Refining an antibody Fv against a MazG catalytic core domain

The problem at this site is charge. The target, the putative catalytic core domain of a MazG NTP pyrophosphohydrolase from Leeuwenhoekiella sp., presents helices crowded with carboxylates, with a few basic and nonpolar side chains around them. A binder has to cover that surface while compensating the acids it takes out of water.

Target sequence: MDDNLKKVTESHTKIVEDCLKERVRQNEKFGWNRYHHPAEWLMILGEEVGEVNEEGVNYTFSDNEAKQLKALKDMRTELVQVAAVAMAMIEDLDDHHLPIYKHIDKNDTN

Starting Fv: VH: QVQLVQSGAEVRKPGASVKVSCKASGDSFRNVSISWVRQAPGQGLEWMGGIYPVYGVTNYAQAFQGRVTITANESTSTAYMELSSLRSEDTAIYYCARGKNRRRKFHYWGAGTLVTVSS VL: DIQMTQSPSTLSASIGDRVTITCRASEGVYRRLAWYQQKPGKAPKLLIYKADYLQSGAPSRFSGSGSGTDFTLTISSLQPDDFATYYCQQYEYYPLTFGGGTKLEIK

Structure prediction before any mutation:
């Protein structure tokens, strides 16, 4: 393993674990190996990003440190959900969308 | 100021269809989800479905799947809800509602459109 | 679908009373729970979002609490303007679902 990759892996272990736990929760609720049109995924992703933005507003306009801390904790939770959706989108692209175009992907073997 | 202006009251017979419009003003139609929520007389609120107009993506509650069609016209900032195979139980006020910037809670509501289904 | 159960369905109270309304979700919805106020002949109005954040312009006597499955709306000192029907709504999962409502009436 590249030394720089090892550093990132070690510093992100908890973050990745939280994201993977959310991926499992979503799959148990909505099914494993989901298919969506890319526009549907973009809607889902946009909604989760909207929740992150809301916590940014709550943080910025909070009038005390306790409210600021609460908003940052809520933001972290929303960011884990954004990351989990992005992972599900990549999975769906790899499994259901990109394979359709293998016959024209000239750089696939490189 | 965001405003949602709905079309006027409708009267229909059982078996017919109805199409209700909701025109948005004061804010971008581009970055929002428009939902339809109905309320029968003396009853609670029931989410029917919604549309994300930029992508044309729709989502419908199971109770209305197959009977409801939600569409949008971005150039006129107008969403539409069409409910088919009407029954007397469909008599209700139909609201359009939206959140701020792609959010799923409803900051803005239309005044409602009464749809009466009677023989 | 996530069922939202509100209680009580009707509540009689006097001006100045402290009022608490509850909402229970059939599955955990984190803190993605909103409260609406609706007066007769009017559209609902957002009061509380994310369980306990007061919507801009809502009176400070309204507060919310809870996470997961159990949520409450509290009015600290009931005013004449507060006699209305209140709805909770979860927004974690599609379909979006509302509670059955709590009608707050003058005693």
């Amino acid at each position: 393993m590249d030394d720089n990759l090892k550093k990132v892996t070690e510093s992100h272990t908890k973050i990745v674990e939280d994201c993977l736990k959310e991926r499992v929760r979503q799959n148990e609720k909505f099914g494993w190996n989901r298919y969506h049109h890319p526009a549907e995924w973009l809607m889902i992703l946009g909604e989760e990003v909207g929740e992150v933005n809301e916590e940014g507003v709550n943080y910025t306009f909070s009038d005390n440190e306790a409210k600021q801390l609460k908003a940052l904790k809520d933001m972290r939770t929303e960011l884990v959900q954004v990351a989990a959706v992005a992972m599900a989108m990549i999975e769906d692209l790899d499994d259901h969308h990109l394979p359709i175009y293998k016959h024209i992907d000239k750089n696939d073997t490189n | 100021q965001v405003q949602l202006v709905q079309s006027g009251a409708e009267v229909r017979k059982p078996g017919a269809s109805v199409k209700v419009s909701c025109k948005a003003s004061g804010d971008s139609f581009r970055n929002v989800s428009i939902s339809w929520v109905r309320q029968a007389p003396g009853q609670g609120l029931e989410w029917m479905g919604g549309i994300y107009p930029v992508y044309g993506v729709t989502n419908y509650a199971q109770a209305f799947q197959g009977r409801v069609t939600i569409t949008a016209n971005e150039s006129t900032s107008t969403a539409y809800m069409e409910l088919s195979s009407l029954r007397s139980e469909d008599t209700a006020i139909y609201y359009c509602a939206r959140g701020k910037n792609r959010r799923r809670k409803f900051h803005y509501w239309g005044a409602g459109t009464l749809v009466t289904v009677s023989s | 679908d996530i069922q939202m159960t509100q209680s009580p369905s009707t509540l009689s109270a006097s001006i100045g009373d402290r009022v608490t309304i509850t909402c229970r979700a059939s599955e955990g919805v984190y803190r993605r729970l909103a409260w609406y106020q609706q007066k007769p002949g009017k559209a609902p109005k957002l009061l509380i979002y994310k369980a306990d954040y007061l919507q801009s312009g809502a009176p400070s006597r309204f507060s919310g609490s809870g996470s997961g499955t159990d949520f409450t709306l509290t009015i600290s000192s009931l005013q004449p303007d507060d006699f209305a029907t209140y709805y909770c709504q979860q927004y974690e999962y599609y379909p979006l679902t509302f509670g059955g409502g709590t009608k707050l009436e003058i005693k």

All structures and binding effects here were computed, not measured, and may be mistaken. Numbering is sequential along each chain. Antibody residues are labelled VH or VL, and unlabelled residues belong to the target.

The first step combined VL R32->M and VL Y49->F. The arginine had formed salt bridges with E48 and E78, lain against E51 and hydrogen-bonded to Q81, while the tyrosine had rested on E54 and hydrogen-bonded to N58. For predicted binding, the pair was severely detrimental. The variant could not be placed reliably on the target. Removing a cation from among the glutamates seemed the likelier cause, though the hydroxyl went too.

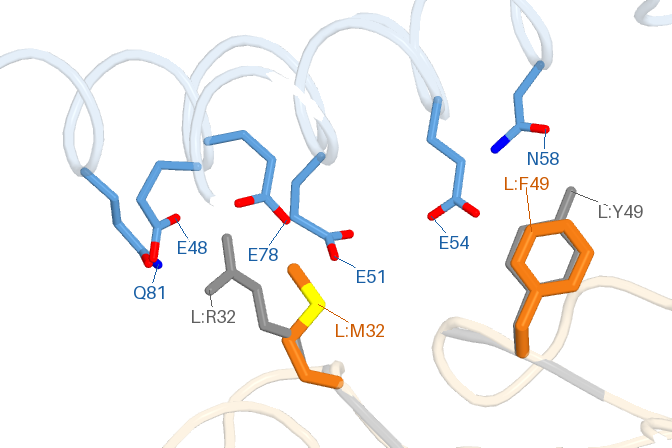
VL R32->M and VL Y49->F overlaid on the earlier design's pose near E48, E51, E54, N58, E78 and Q81, with old side chains gray, new ones orange and target residues blue. These views use one predicted model apiece and draw its polar contacts as dashes; the text counts only contacts that most of the models share.

VL Y30->I replaced a tyrosine that had hydrogen-bonded to E22 and R25 and leaned on R25 and Q81. By the model's reckoning, the variant was a stronger binder than the starting design, and it became the current lead. Isoleucine only grazed Q81, so the contacts did not explain the gain; perhaps the bulky ring had been an awkward fit.

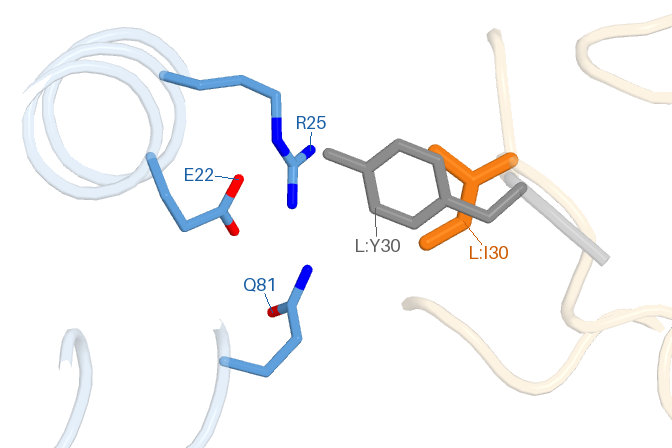
VL Y30->I with E22, R25 and Q81.

Next came VH Y55->L, VH K105->R and VL R32->L. The tyrosine had covered L42 and M43, the lysine had paired with E51 and E54, and the arginine with E48 and E78. Together they made predicted binding far weaker. No trustworthy pose emerged. The loss of VL R32 was again suspect, although either VH mutation could have contributed.

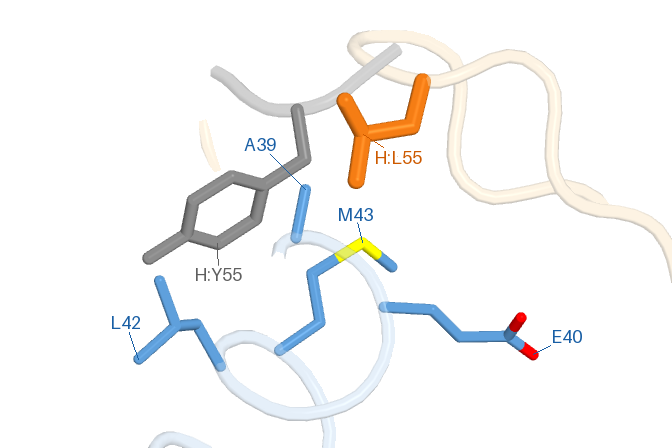
VH Y55->L with A39, E40, L42 and M43.

VH R102->N and VL Y93->I changed an arginine lying against G46 and a tyrosine that hydrogen-bonded to R25 and covered K29 and F30. My reading of the prediction was that they left binding essentially unchanged, and the lead stayed. The asparagine brushed M43, G46 and E47, and the isoleucine still covered K29 and F30. A new hydrogen bond from the VL G28 backbone to K29, with VL I30 settling against R25, may have offset the losses.

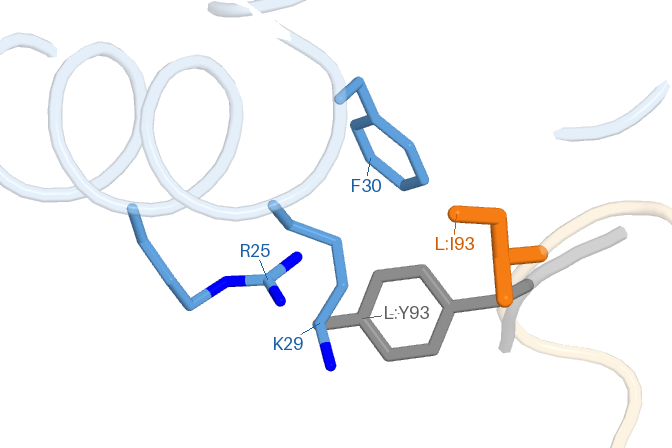
VL Y93->I with R25, K29 and F30.

The following step paired VH R103->P with VL Y93->F, removing that same tyrosine. The arginine had stretched across G50, E51 and E54, bonding to the G50 backbone and forming a salt bridge with E54. In the model, the combination was detrimental. Phenylalanine retained K29 and F30, but proline touched only E47, and VH Y52 lost its hold on that glutamate. I suspect proline's constrained backbone rearranged CDR-H3.

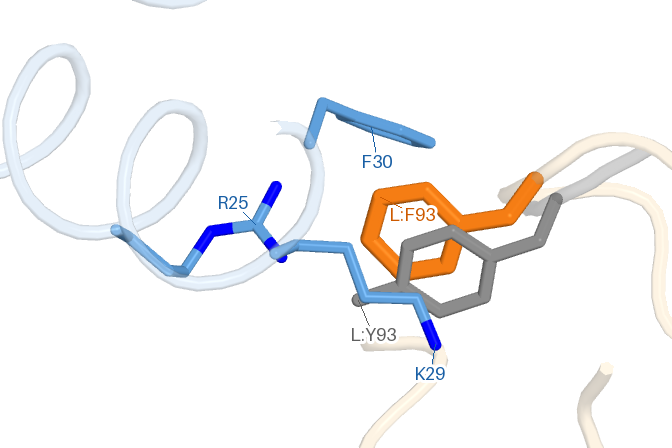
VL Y93->F with R25, K29 and F30.

VH R103->L then replaced the same arginine, alongside VH Y52->H, where the tyrosine had contacted M43 and E47 and hydrogen-bonded to the latter. This variant was predicted to bind more strongly than the current lead and took its place. Histidine preserved the tyrosine's contacts, and leucine covered G50, E51 and E54 without the polar bonds. The arginine's charge was apparently dispensable, though I could not credit either mutation alone.

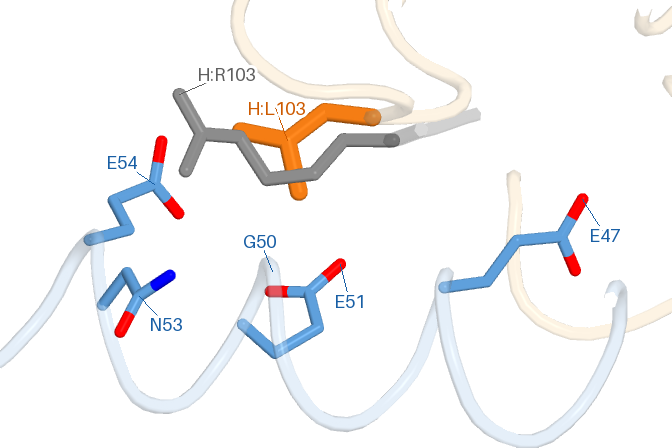
VH R103->L with E47, G50, E51, N53 and E54.

VH N101->F changed a CDR-H3 asparagine that had made no consistent contact with the target. It made computed binding stronger and was carried forward. The ring lay across G50, N53, E54 and V57, while VL R32 gained a salt bridge to E51 and VL K50 lost one to E54. Glycine leaves a helix face open, and burying that face and the nearby valine probably accounted for the gain.

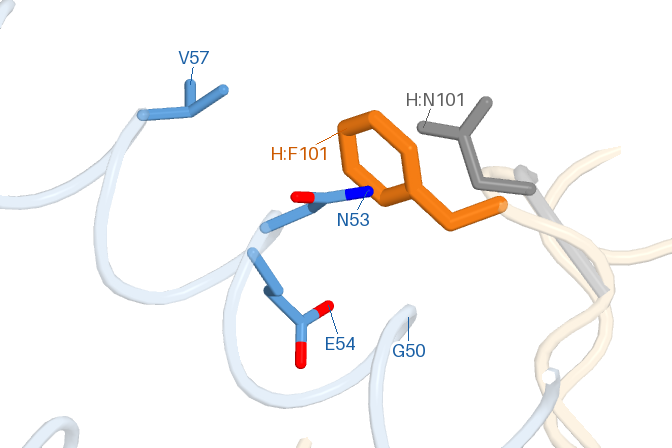
VH N101->F with G50, N53, E54 and V57.

VH R104->Y and VL R32->N exchanged arginines in both chains. The former had paired with E47 and E48, and the latter with E48, E51 and E78, besides bonding to Q81. Judging by the prediction, they weakened binding drastically. The model found no convincing placement, presumably because neutral side chains left the acidic cluster uncompensated.

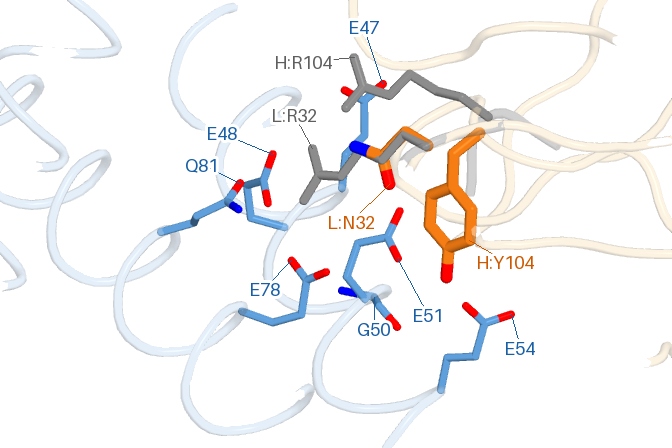
VL R32->N and VH R104->Y overlaid on the earlier design's pose near E47, E48, G50, E51, E54, E78 and Q81.

Another step brought together VH F101->Y, VH L103->H and VL Y91->D. The phenylalanine had covered G50, N53, E54 and V57, the leucine G50, E51 and E54, and the tyrosine had just reached E51. As far as predicted binding went, the set was detrimental. Both VH replacements kept their contacts, and histidine added a hydrogen bond to E54. The aspartate, however, put a negative charge beside E51, making repulsion the most plausible cause.

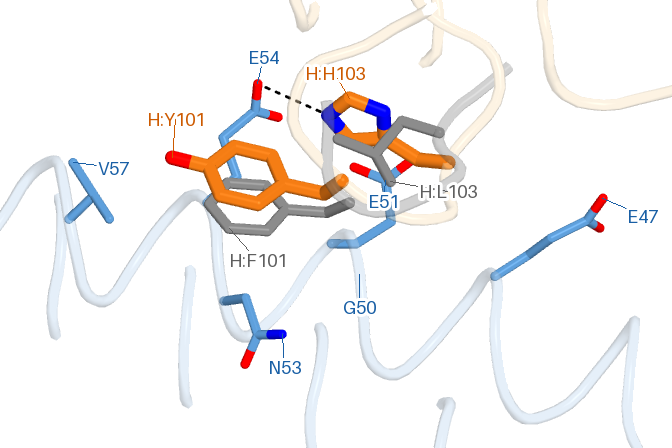
VH F101->Y and VH L103->H with E47, G50, E51, N53, E54 and V57.

VH R102->N and VL Y93->I returned, now with VH V54->L. In this lead the arginine only skimmed E47, the tyrosine covered K29 and F30, and the valine had no stable contact. The model rated the variant a stronger binder, and it became the current lead. Asparagine nestled against E47 and hydrogen-bonded to its backbone and to E51, isoleucine kept K29 and F30, and VH L54 stayed clear of the target. VH K105 gained a salt bridge to E51 and VL E27 one to K29, while VH L103 withdrew from its patch. Since the pair had been neutral before, either the reworked loops or VH L54 may have made the difference.

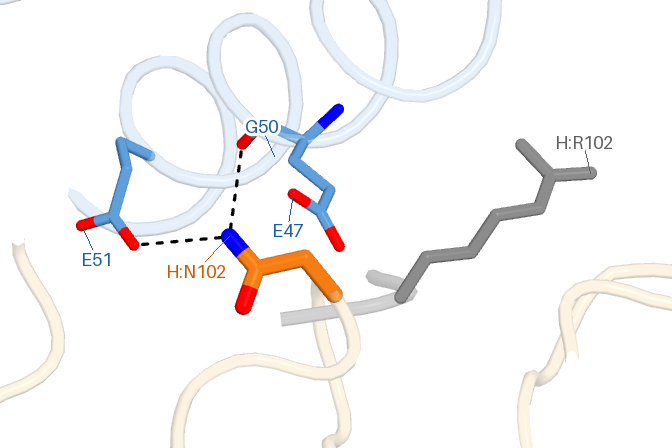
VH R102->N with E47, G50 and E51.

VL Y94->R replaced a tyrosine that lay against E47 and hydrogen-bonded to it. It made no real difference to predicted binding and was not kept. Arginine formed a salt bridge with E47, and VH R104 gained one with E48. An ion pair, which is costly to desolvate, was apparently worth no more than the ring and its hydroxyl.

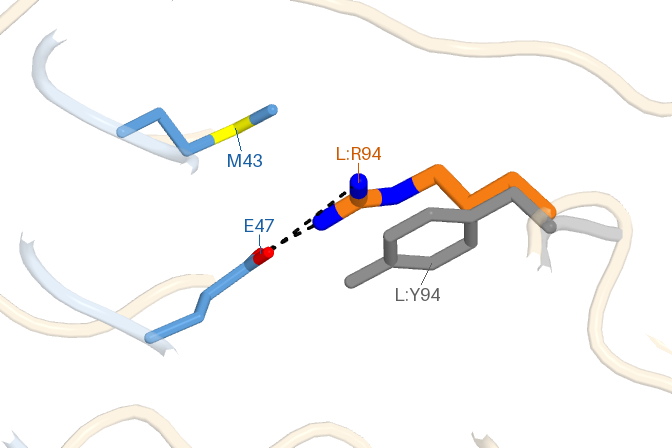
VL Y94->R with M43 and E47.

VH K105->R and VL I93->Y altered the lysine paired with E51 and E54 and the isoleucine over K29 and F30. The calculation suggested that they weakened binding. Both replacements kept those partners, but VH N102 lost its grip on E47 and VH Y55 left M43, while VH L103 regained its patch. The larger side chains may have nudged the interface out of position.

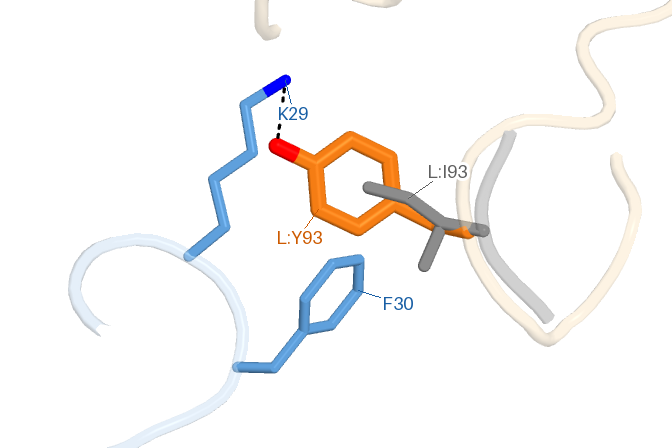
VL I93->Y with K29 and F30.

VL E27->Y, VL R32->H and VL Y49->D were tried together. The glutamate had paired with K29, the arginine had held E48, E78 and Q81, and the tyrosine had contacted E54 and N58. The predicted effect was severely detrimental. The new tyrosine rested on K29, histidine managed only a hydrogen bond to E78, and aspartate sat close to E51 and E54. Lost ion pairs and added repulsion probably compounded each other.

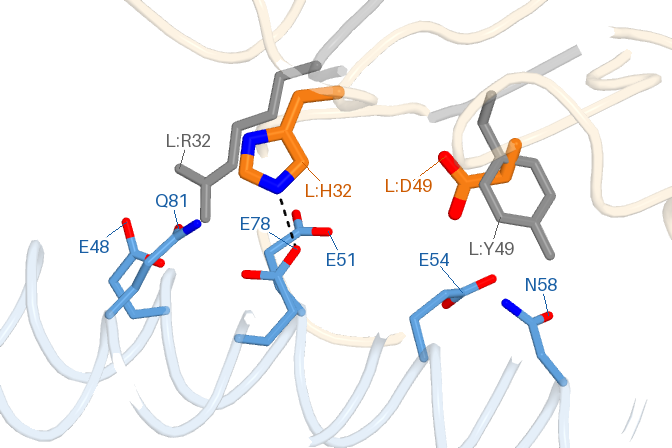
VL R32->H and VL Y49->D with E48, E51, E54, N58, E78 and Q81.

VH S33->A and VH L103->G trimmed a serine with no lasting contact and a leucine that by now only brushed E47. By the model's reckoning, the variant bound about as well as the current lead, which was retained. Neither new residue engaged the target, suggesting that these side chains had been contributing little.

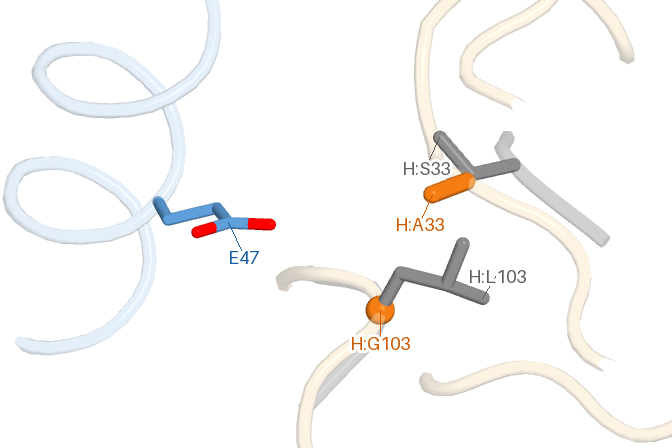
VH L103->G and VH S33->A with E47.

VL Y53->F removed the hydroxyl from a tyrosine that hydrogen-bonded to E55 and D74 and lay against them, N58 and K70. It made modelled binding weaker. The ring touched N58, K70 and A71 but no longer either acid. As this was the only mutation, it gave good reason to think the hydroxyl anchored the ring between the carboxylates.

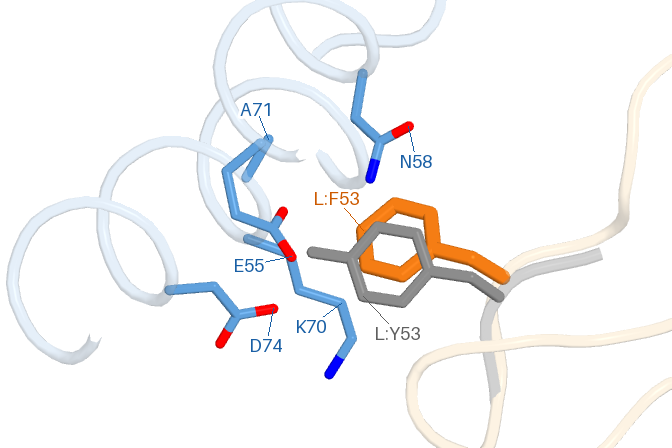
VL Y53->F with E55, N58, K70, A71 and D74.

VL Q55->E added an acid where glutamine had made no regular contact. I took the prediction to mean that binding was about unchanged, and the lead stood. The glutamate also stayed away from the target, probably too far for repulsion to matter. VH N102 lost its contacts, but VH L103 and VH Y55 gained some.

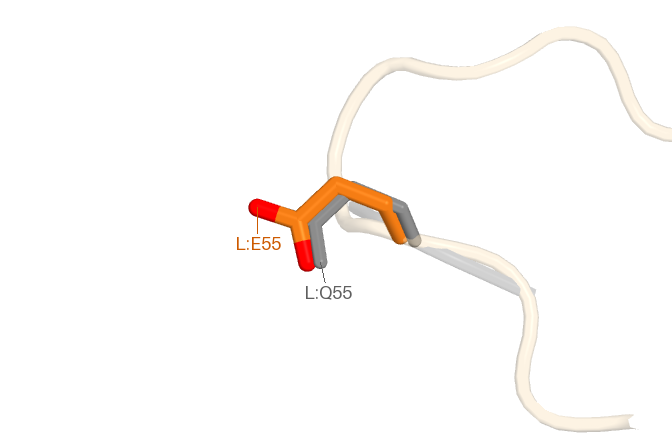
VL Q55->E, with no target residue near enough to draw.

VL I30->Q replaced the isoleucine resting against R25. For predicted binding it was neutral, and it was not adopted. Glutamine hydrogen-bonded to Q81 instead, and VL K50 lost its salt bridge to E51. The position seemed to accept either polar or nonpolar side chains smaller than tyrosine.

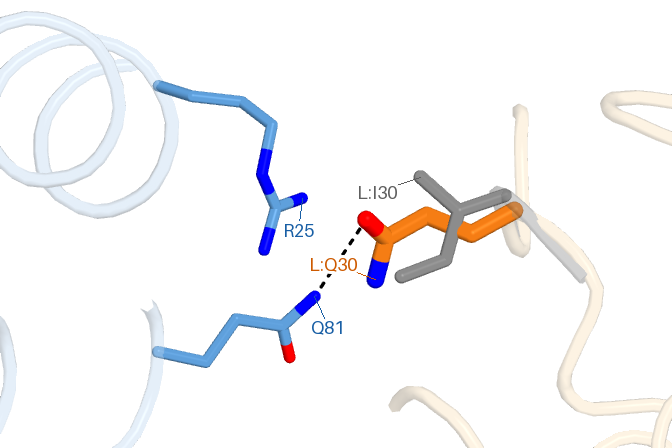
VL I30->Q with R25 and Q81.

The best design carried VH Y52->H, V54->L, N101->F, R102->N and R103->L, with VL Y30->I and Y93->I. It was predicted to bind far better than the starting Fv, with a confidently modelled interface.

Final Fv: VH: QVQLVQSGAEVRKPGASVKVSCKASGDSFRNVSISWVRQAPGQGLEWMGGIHPLYGVTNYAQAFQGRVTITANESTSTAYMELSSLRSEDTAIYYCARGKFNLRKFHYWGAGTLVTVSS VL: DIQMTQSPSTLSASIGDRVTITCRASEGVIRRLAWYQQKPGKAPKLLIYKADYLQSGAPSRFSGSGSGTDFTLTISSLQPDDFATYYCQQYEIYPLTFGGGTKLEIK

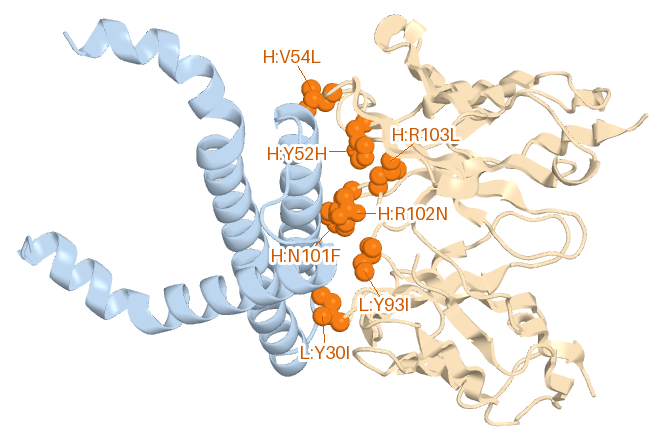
The final complex, with the target pale blue, the Fv pale orange and side chains that differ from the start as orange spheres.

The predictions favor cations aimed into the acidic centre: VL R32 at E48 and E78, VL K50 at E51, E55 and E78, VH R104 at E47, and VH K105 at E51 and E54. Every variant lacking VL R32 fared far worse, although each carried other mutations. They also favor hydrogen-bond donors beside the acids, most clearly the VL Y53 hydroxyl at E55 and D74, with VL Y94 and VH N102 in similar roles.

Around that centre, the modelled target preferred an aromatic ring at VH 101 over G50 and V57, and moderately sized side chains at VL 30 and probably VL 93. VH H52, Y55 and V57 covered the patch around M43. Extra positive charge did not automatically help. The likely things to avoid are carboxylates near E51 and E54, proline at VH 103, and stripping cations or hydroxyls from the heart of the interface.